# Side-chain chemistry of a nanobody against a spore coat protein U domain

A surface built largely from strands bearing leucine, alanine, glycine and small polar residues poses a problem of fit. With no charged side chains to pair with, a binder must cover nonpolar patches of uneven height while satisfying the polar groups between them. The site considered here belongs to a spore coat protein U domain-containing protein from Alphaproteobacteria.

Target sequence: MTWKRLIGSLVLLCSGPGAAQALQLAVPFQARINIETSCAVVADNLDFGNVGTINGGETASATVTVNCSQGTPYTLSFNPLLSITAYNGAMVNGANSVAYSAALNSAGGIGPGAAAILGLLLPQATPAAGIYTDNRTVYLSY

Starting nanobody (VHH): QVQLVESGGGLVQVGGSLRLSCVVSGSIFSTSFVGWYRQAPGKRREMVADILNSDLIVYAGSVKGRFTISRDNAKKTSYLQMNNVKPEDTGVYYCRLHGLGDYWGQGTQVTVSS

Backbone model:
């Protein structure tokens, strides 16, 4: 079917009466977007702060913020392969250490969401003054 | 509003048993440590036991094997089962909810007599 233009010569500035309606063709198109399931996770440091003498029962908390696509189930673990939600560790400075325990207060949820890492110092001898650290990783699976 | 109410304290003979209870109001119970701490006359308050969940339970060395801490999240209640009590277990026992905040009960007296 031949498409015809019904416009007059470009030099015609005065519109004549009776402009004809063009024959109409229709072509479908599709607008599309692919929204992928995605997750991001951020954890604060587990910071017991300044402690002079360790008596036992000193606590710390760190927020784990989970930013997943809405409705995405997720789990949290201290191990990449196993469901490990608690551990016993040591923060170290040279040959000295401070024992502590830590746990996730939630092992997962439906994103977006949050959990906390809660830390606890046991009764123990207080070592020499200094900064004691232990590097750890929390894994989000979805 | 977080409130902690201890009960079950009293007089117990050496070698006997006693069960303490702590009822907690507040939505953060199930996501926090709940613990039992004690203070003998003239001494600092010390940890007895702490629990977050079945994977993180801690006891002071002096009570390990004799005391058992537990929690029931549906009832927002913690229990301390004290078995084979000794004179050094005498003191005021406080329930504590901590980790996301720090809250204490009023305490309940435990007295171990010979």
């Amino acid at each position: 079917m031949t498409w015809k233009r019904l416009i007059g010569s470009l030099v015609l500035l005065c519109s004549g009466p009776g402009a004809a309606q063009a024959l109409q063709l229709a072509v479908p198109f599709q607008a599309r977007i692919n929204i992928e399931t995605s997750c991001a996770v951020v954890a604060d440091n587990l910071d017991f702060g300044n402690v002079g003498t360790i008596n036992g029962g000193e606590t710390a908390s760190a927020t784990v913020t989970v930013n997943c696509s809405q409705g995405t189930p997720y789990t949290l673990s201290f191990n990449p392969l196993l469901s490990i939600t608690a551990y016993n560790g040591a923060m170290v400075n040279g040959a000295n250490s401070v024992a502590y325990s830590a746990a996730l207060n939630s092992a997962g949820g439906i994103g977006p969401g949050a959990a906390a890492i809660l830390g606890l110092l046991l009764p123990q001898a207080t070592p020499a003054a200094g900064i004691y650290t232990d590097n750890r990783t929390v894994y989000l699976s979805y | 509003q977080v409130q902690l109410v201890e009960s079950g304290g009293g007089l117990v003979q050496v070698g006997g048993s006693l069960r303490l209870s702590c009822v907690v109001s507040g939505s953060i119970f199930s996501t926090s440590f709940v613990g039992w701490y004690r203070q003998a006359p003239g001494k600092r308050r010390e940890m007895v036991a702490d629990i977050l969940n079945s994977d993180l339970i801690v006891y002071a060395g002096s009570v390990k094997g004799r005391f058992t801490i537990s929690r029931d999240n549906a009832k927002k209640t913690s229990y301390l089962q004290m078995n084979n009590v000794k004179p050094e277990d005498t003191g005021v026992y406080y329930c504590r909810l901590h980790g996301l905040g720090d809250y204490w009960g009023q305490g309940t007296q435990v007295t171990v007599s010979s």

Every structure and binding outcome described here is computed, not measured. Numbering is sequential along each chain and follows no antibody scheme. Each variant derives from, and is compared with, the working design, meaning the best so far.

## 1. Design p.Leu52Asn, p.Gly99Leu, p.Leu100Ile

Binder Leu52 in CDR2 rests against target Ala103 and Leu118. In CDR3, Gly99 grazes target Thr59, Ser61 and Leu118, and Leu100 also meets Leu118. The predicted effect is strongly negative. No reliable binding geometry emerges, so lost nonpolar contact and crowding at position 99 are only possible explanations.

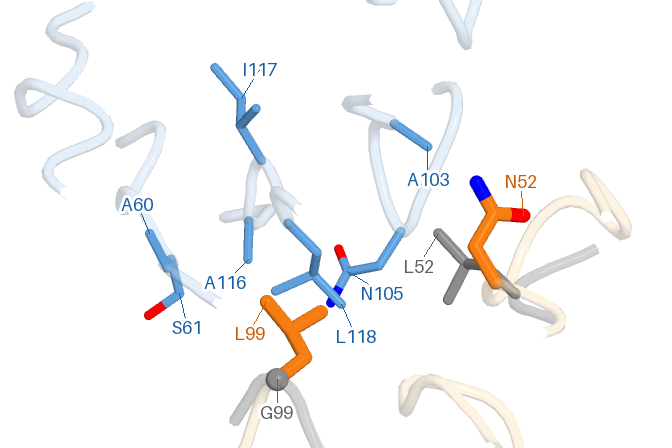
Mutations p.Gly99Leu and p.Leu52Asn, overlaid on the earlier pose near target Ser61, Ala103 and Leu118, with old side chains gray, new ones orange and target residues blue. Throughout, dashed lines are the polar contacts of just the one model drawn; the text counts only contacts that most of the models share.

## 2. Design p.His98Phe

Binder His98 in CDR3 lies against target Thr59. The variant scores far below the working design. Phe98 still meets Thr59, but the nanobody shifts: its Phe33 gains target Ala103, while Met47 loses target Leu120, Leu52 loses target Leu118, and Thr31 loses its backbone hydrogen bond to target Asn105. In this setting, the larger ring seems to fit only at the expense of other contacts.

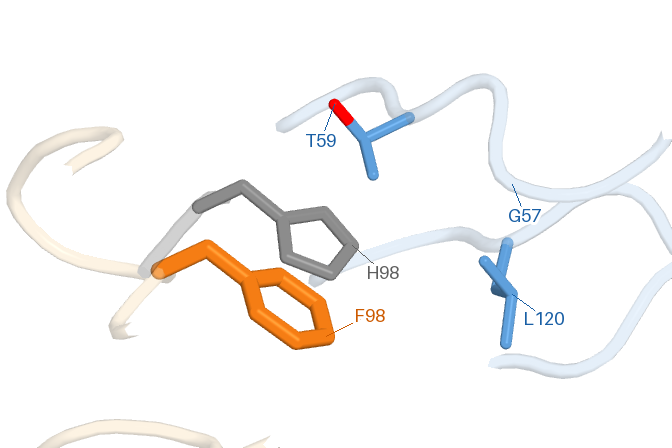
Mutation p.His98Phe beside target Gly57, Thr59 and Leu120.

## 3. Design p.Val58Ile

Binder Val58 in CDR2 touches target Leu120 and Leu122. With isoleucine, the modelled interaction gets weaker. Both leucines remain in reach, so the contacts do not explain the decline.

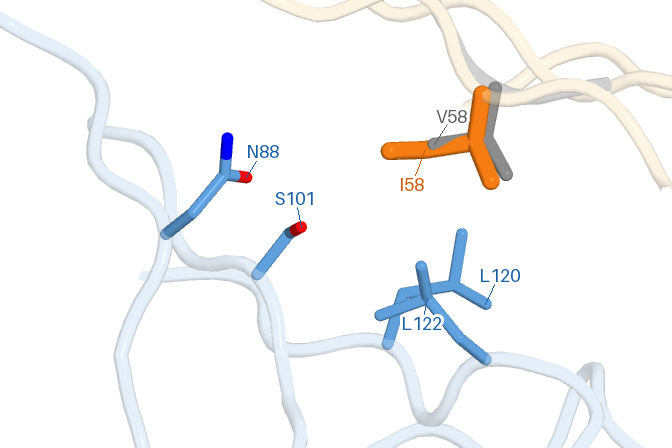
Mutation p.Val58Ile with target Leu120 and Leu122.

## 4. Design p.Phe33Tyr, p.Gly99Leu, p.Leu100Thr

Binder Phe33 in CDR1 covers target Leu118 and Leu120. Binder Gly99 skims the surface, and Leu100 adjoins target Leu118. The combination underperforms badly in silico, and the nanobody cannot be placed with confidence. New hydroxyl groups may suit the leucine patch poorly, although the glycine replacement could equally be responsible.

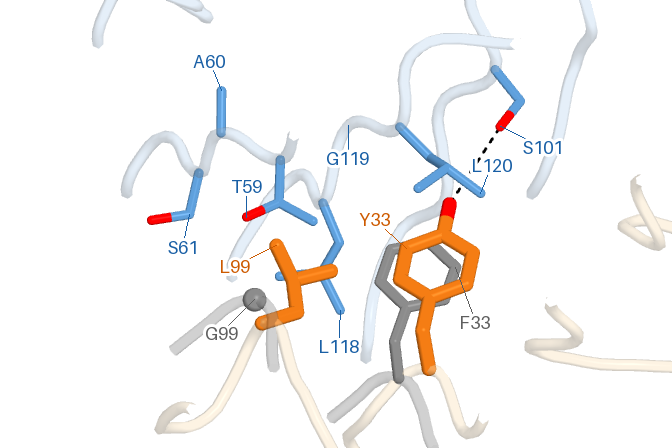
Mutations p.Phe33Tyr and p.Gly99Leu near target Thr59, Leu118 and Leu120.

## 5. Design p.Phe33Trp, p.Asp50Thr, p.Leu56Met

Binder Phe33 spans target Leu118 and Leu120. In CDR2, Asp50 meets target Leu120, and Leu56 lies along target Ser101, Ala102 and Ala103. Together, the mutations are predicted to weaken binding.

Trp33 leaves target Leu120 and spreads over Ala103, Leu104, Asn105, Ile117 and Leu118. Thr50 keeps its neighbour, while Met56 moves to target Ala86, Tyr87 and Asn88. In the shifted complex, binder Tyr37 replaces Arg96 in hydrogen bonding to the target Gly57 backbone. The bulky indole may drive this rearrangement, but its role is not isolated.

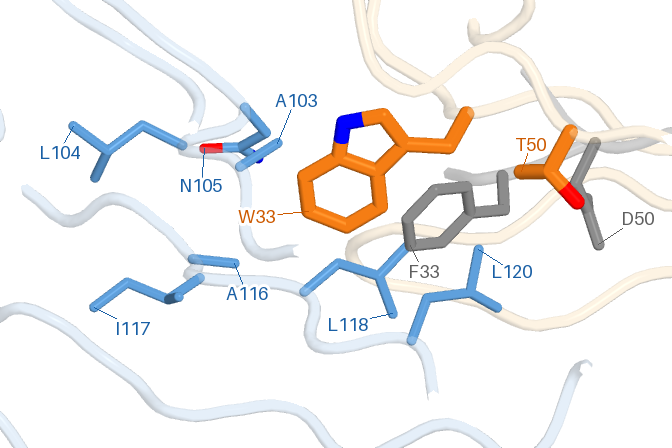
Mutations p.Phe33Trp and p.Asp50Thr near target Ala103, Leu118 and Leu120.

## 6. Design p.Thr31Ile

Binder Thr31 in CDR1 touches target Asn105 and hydrogen bonds to it through its own backbone. The predicted effect is roughly neutral, and the starting sequence remains the working design. Ile31 preserves both interactions, suggesting that the threonine hydroxyl matters little here.

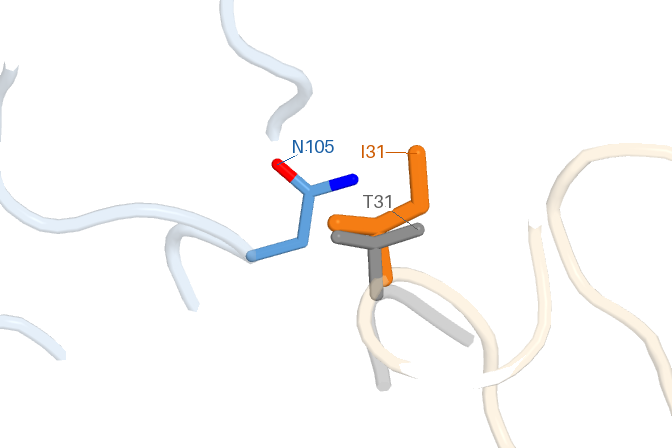
Mutation p.Thr31Ile beside target Asn105.

## 7. Design p.Leu52Ser

Binder Leu52 makes nonpolar contact with target Ala103 and Leu118. The serine variant outperforms its parent in silico and becomes the working design.

Ser52 only brushes target Ala86 and Ala103, but its neighbours gain hydrogen bonds: Asn53 to the target Leu104 backbone, and Ser54 to target Thr85. Binder Phe33 adds target Ala103, while Thr31 loses its hydrogen bond and Leu56 leaves target Ser101 and Ala103. The benefit is probably indirect, with serine letting CDR2 settle where its polar groups find partners.

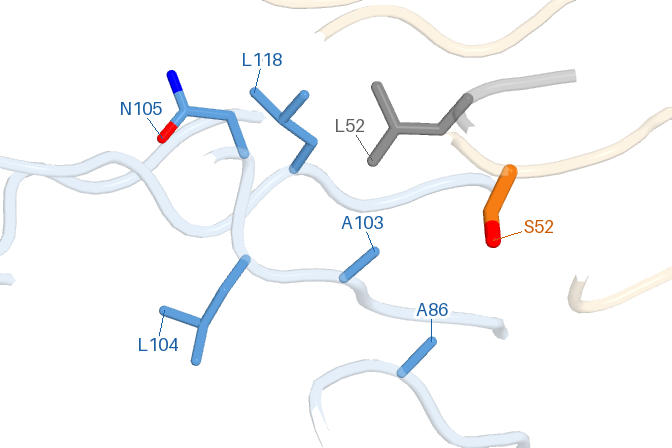
Mutation p.Leu52Ser with target Ala86, Ala103 and Leu118.

## 8. Design p.Ser52Ala, p.Asn53Val, p.Val58Ile

Binder Ser52 lightly contacts target Ala86 and Ala103, Asn53 bonds to the target Leu104 backbone, and Val58 meets target Leu122. This variant scores far below the working design, with no dependable docking arrangement. Valine cannot reproduce an asparagine side-chain hydrogen bond, and Ile58 is unfavorable alone in design 3, so both may contribute.

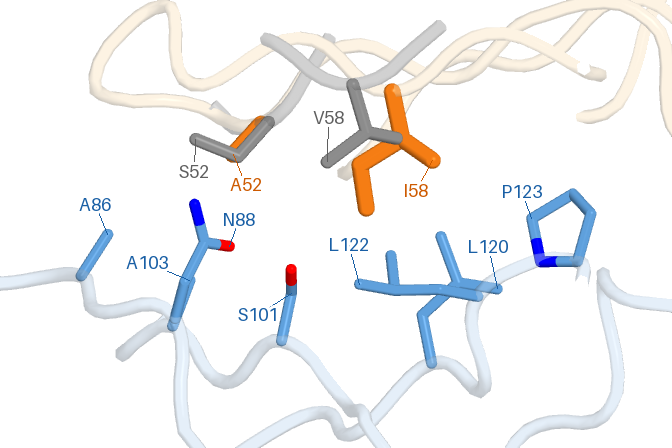
Mutations p.Val58Ile and p.Ser52Ala near target Ala86, Ala103 and Leu122.

## 9. Design p.Val58Pro

Binder Val58 sits against target Leu122. Proline is predicted to weaken binding greatly. The local contact survives, but binder Phe33 and His98 lose target Leu120, and Leu100 loses target Leu118. Proline restricts the backbone and removes its amide hydrogen, which may disturb how the wider binding face sits.

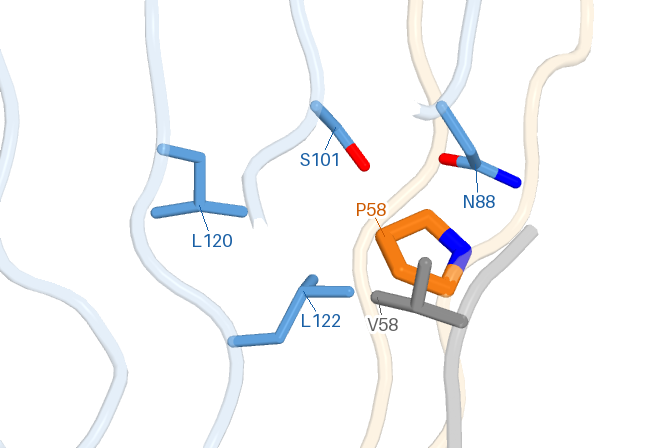
Mutation p.Val58Pro with target Leu120 and Leu122.

## 10. Design p.Phe33Leu, p.Leu56Phe, p.Leu100Ile

Binder Phe33 now covers target Ala103, Leu118 and Leu120. Binder Leu56 touches target Ala86, Tyr87 and Asn88, and Leu100 reaches target Ala116 and Leu118. The modelled interaction gets much weaker.

Phe56 retains its neighbours, but Leu33 keeps only target Leu118, and Ile100 merely grazes target Asn105. Binder His98 loses target Leu120, and Asn53 switches its hydrogen bond to the target Asn105 backbone. Thinner coverage of the leucine patch is a plausible cause, although no single mutation can be blamed.

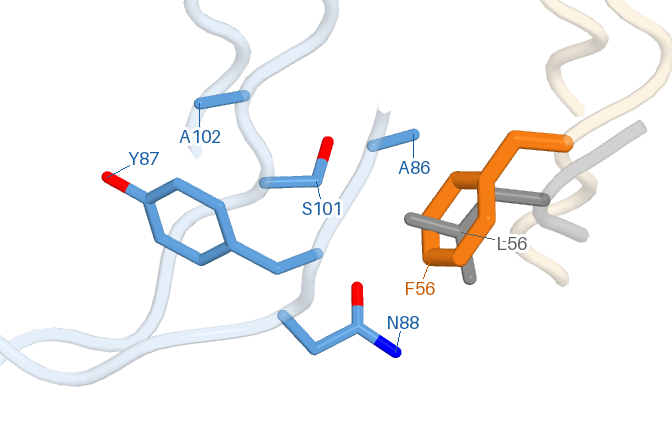
Mutation p.Leu56Phe beside target Ala86, Tyr87 and Asn88.

## 11. Design p.Val58Thr

Binder Val58, next to target Leu122, exchanges a methyl group for a hydroxyl. The predicted effect is sharply negative, and the complex has no trustworthy geometry. Because the two side chains are similar in shape, the result suggests that this position needs nonpolar character.

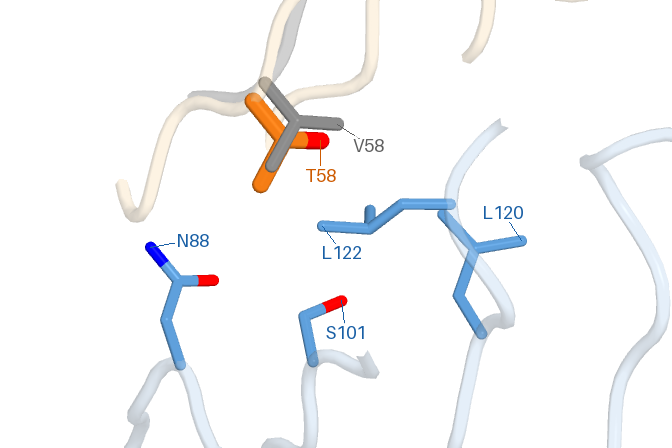
Mutation p.Val58Thr near target Asn88, Leu120 and Leu122.

## 12. Design p.His98Phe with Ser52

In the Ser52 background, binder His98 touches target Thr59 and Leu120. Phenylalanine underperforms severely in silico, leaving the nanobody's placement uncertain. The size or polarity of histidine may matter in this background, but there are no reliable contacts to show how.

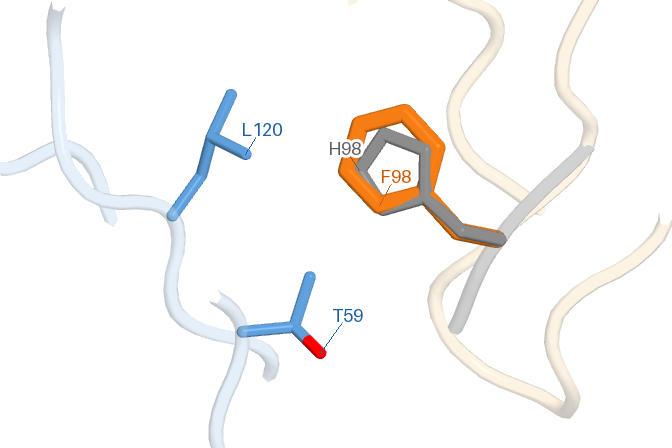
Mutation p.His98Phe, overlaid on the earlier pose beside target Thr59 and Leu120.

## 13. Design p.Ser54Asn

Binder Ser54 in CDR2 hydrogen bonds to target Thr85. The variant scores far below the working design. Asn54 keeps that bond and adds others to the backbones of target Thr85 and Leu104, so the contacts do not account for the result. Extra hydrogen bonds need not help, since polar groups must shed water to form them.

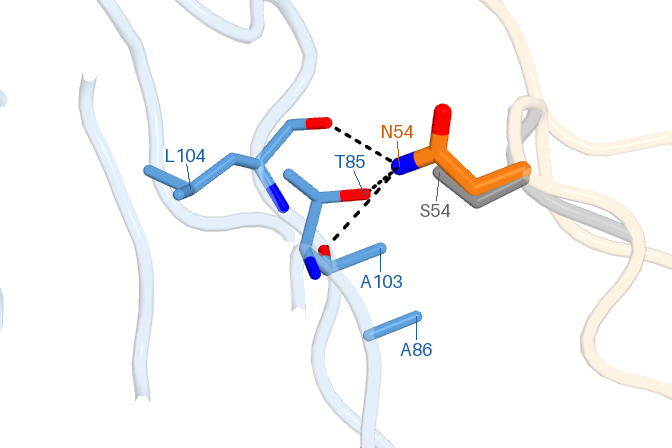
Mutation p.Ser54Asn with target Thr85 and Leu104.

## 14. Design p.Thr31Asn, p.Ser52Phe, p.His98Phe

Binder Thr31 has only glancing contact with target Asn105 and Leu118, as does Ser52 with target Ala86 and Ala103. Binder His98 meets target Thr59 and Leu120. The combination is predicted to strengthen binding, and all three mutations enter the working design.

Asn31 rests on target Asn105, Phe52 covers target Ala86 and Ala103, and Phe98 bridges target Thr59 and Leu118. Binder Phe33 and Leu56 gain target Ser101, although Leu56 leaves target Tyr87 and the hydrogen bonds from binder Asn53 and Ser54 disappear.

The short alanines plausibly leave room for an aromatic ring, whose burial offers an alternative to the polar arrangement around Ser52. Since Phe98 alone is strongly unfavorable in two backgrounds, its effect appears to depend on the accompanying mutations. Their individual shares remain unresolved.

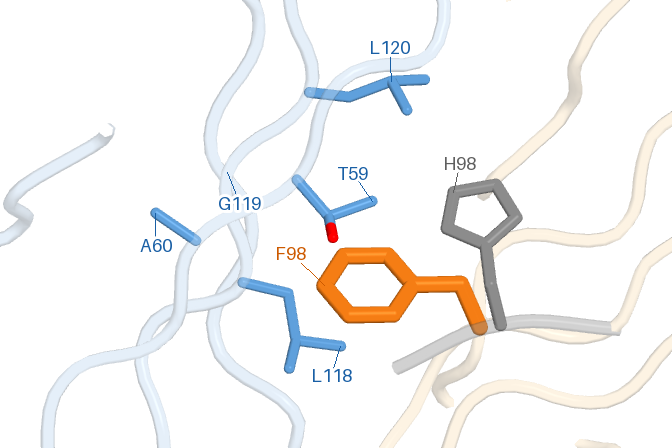
Mutation p.His98Phe near target Thr59, Leu118 and Leu120.

## 15. Design p.Phe98Val

Binder Phe98 lies across target Thr59 and Leu118. With valine, the modelled interaction gets far weaker. Val98 keeps only Thr59, probably because it is too short to reach the leucine patch.

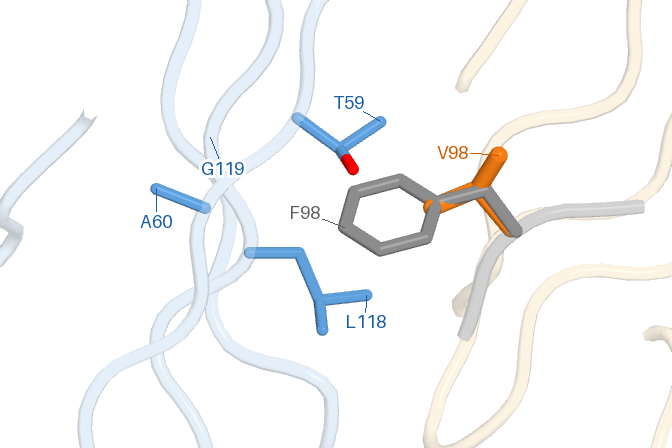
Mutation p.Phe98Val beside target Thr59 and Leu118.

## 16. Design p.Phe33Val, p.Arg96Thr, p.Asp102His

Binder Phe33 covers target Ser101, Ala103, Leu118 and Leu120. In CDR3, Arg96 hydrogen bonds to the target Gly57 backbone, and Asp102 skims target Thr59. The predicted effect is strongly negative, and no credible complex is obtained. Shortening residues 33 and 96 may remove both central packing and a polar anchor, although the three mutations are not separated.

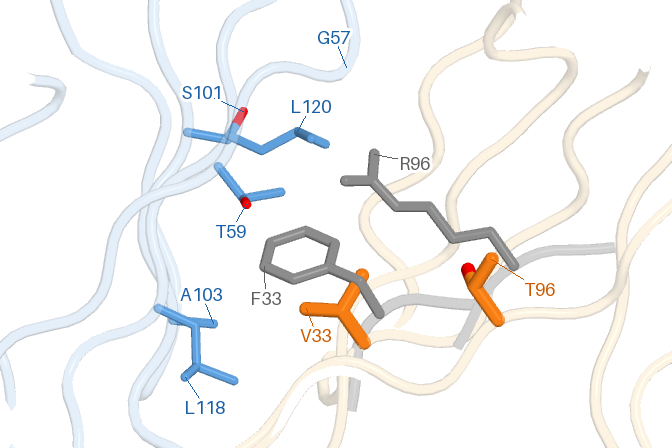
Mutations p.Phe33Val and p.Arg96Thr near target Gly57, Leu118 and Leu120.

## What the target asks of a binder

Design 14 is the best overall, scoring far above the start with a confidently predicted interface. Its net mutations are p.Thr31Asn, p.Leu52Phe and p.His98Phe.

Final nanobody: QVQLVESGGGLVQVGGSLRLSCVVSGSIFSNSFVGWYRQAPGKRREMVADIFNSDLIVYAGSVKGRFTISRDNAKKTSYLQMNNVKPEDTGVYYCRLFGLGDYWGQGTQVTVSS

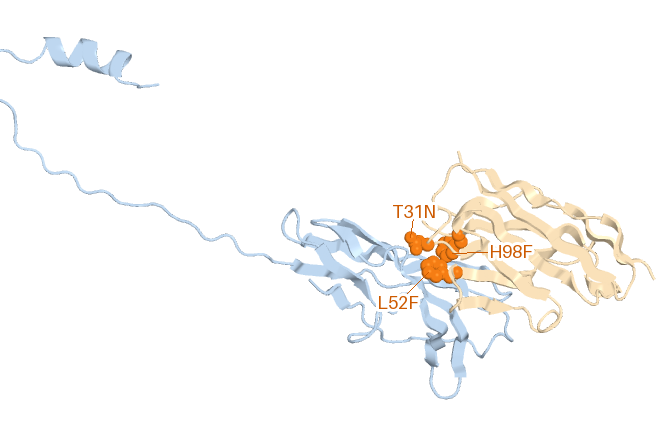
The whole final complex, with the target pale blue, the binder pale orange and side chains that differ from the start as orange spheres.

The predictions favor nonpolar coverage of the target's leucines and alanines. Binder Phe33 sits over target Leu118 and Leu120, Phe52 over target Ala86 and Ala103, and Phe98 across target Thr59 and Leu118. Binder Leu56 and Val58 extend this face, with valine preferred beside target Leu122.

Around them, binder Met47 and Asp50 touch target Leu120, and Tyr37 meets target Gly57. Hydrogen bonds run from binder Arg44 to target Asn55 and from Arg96 to the target Gly57 backbone. None of these supporting residues is tested alone. Binder position 31, beside target Asn105, appears tolerant.

The predictions disfavor isoleucine, proline or threonine at binder position 58, asparagine at 54, valine at 98, and Phe98 introduced by itself. Every combination that replaces Phe33, Gly99 or Leu100 also fares worse, which argues cautiously for keeping them. Overall, they favor side chains that fit the nonpolar patch together over simply adding bulk or hydrogen bonds.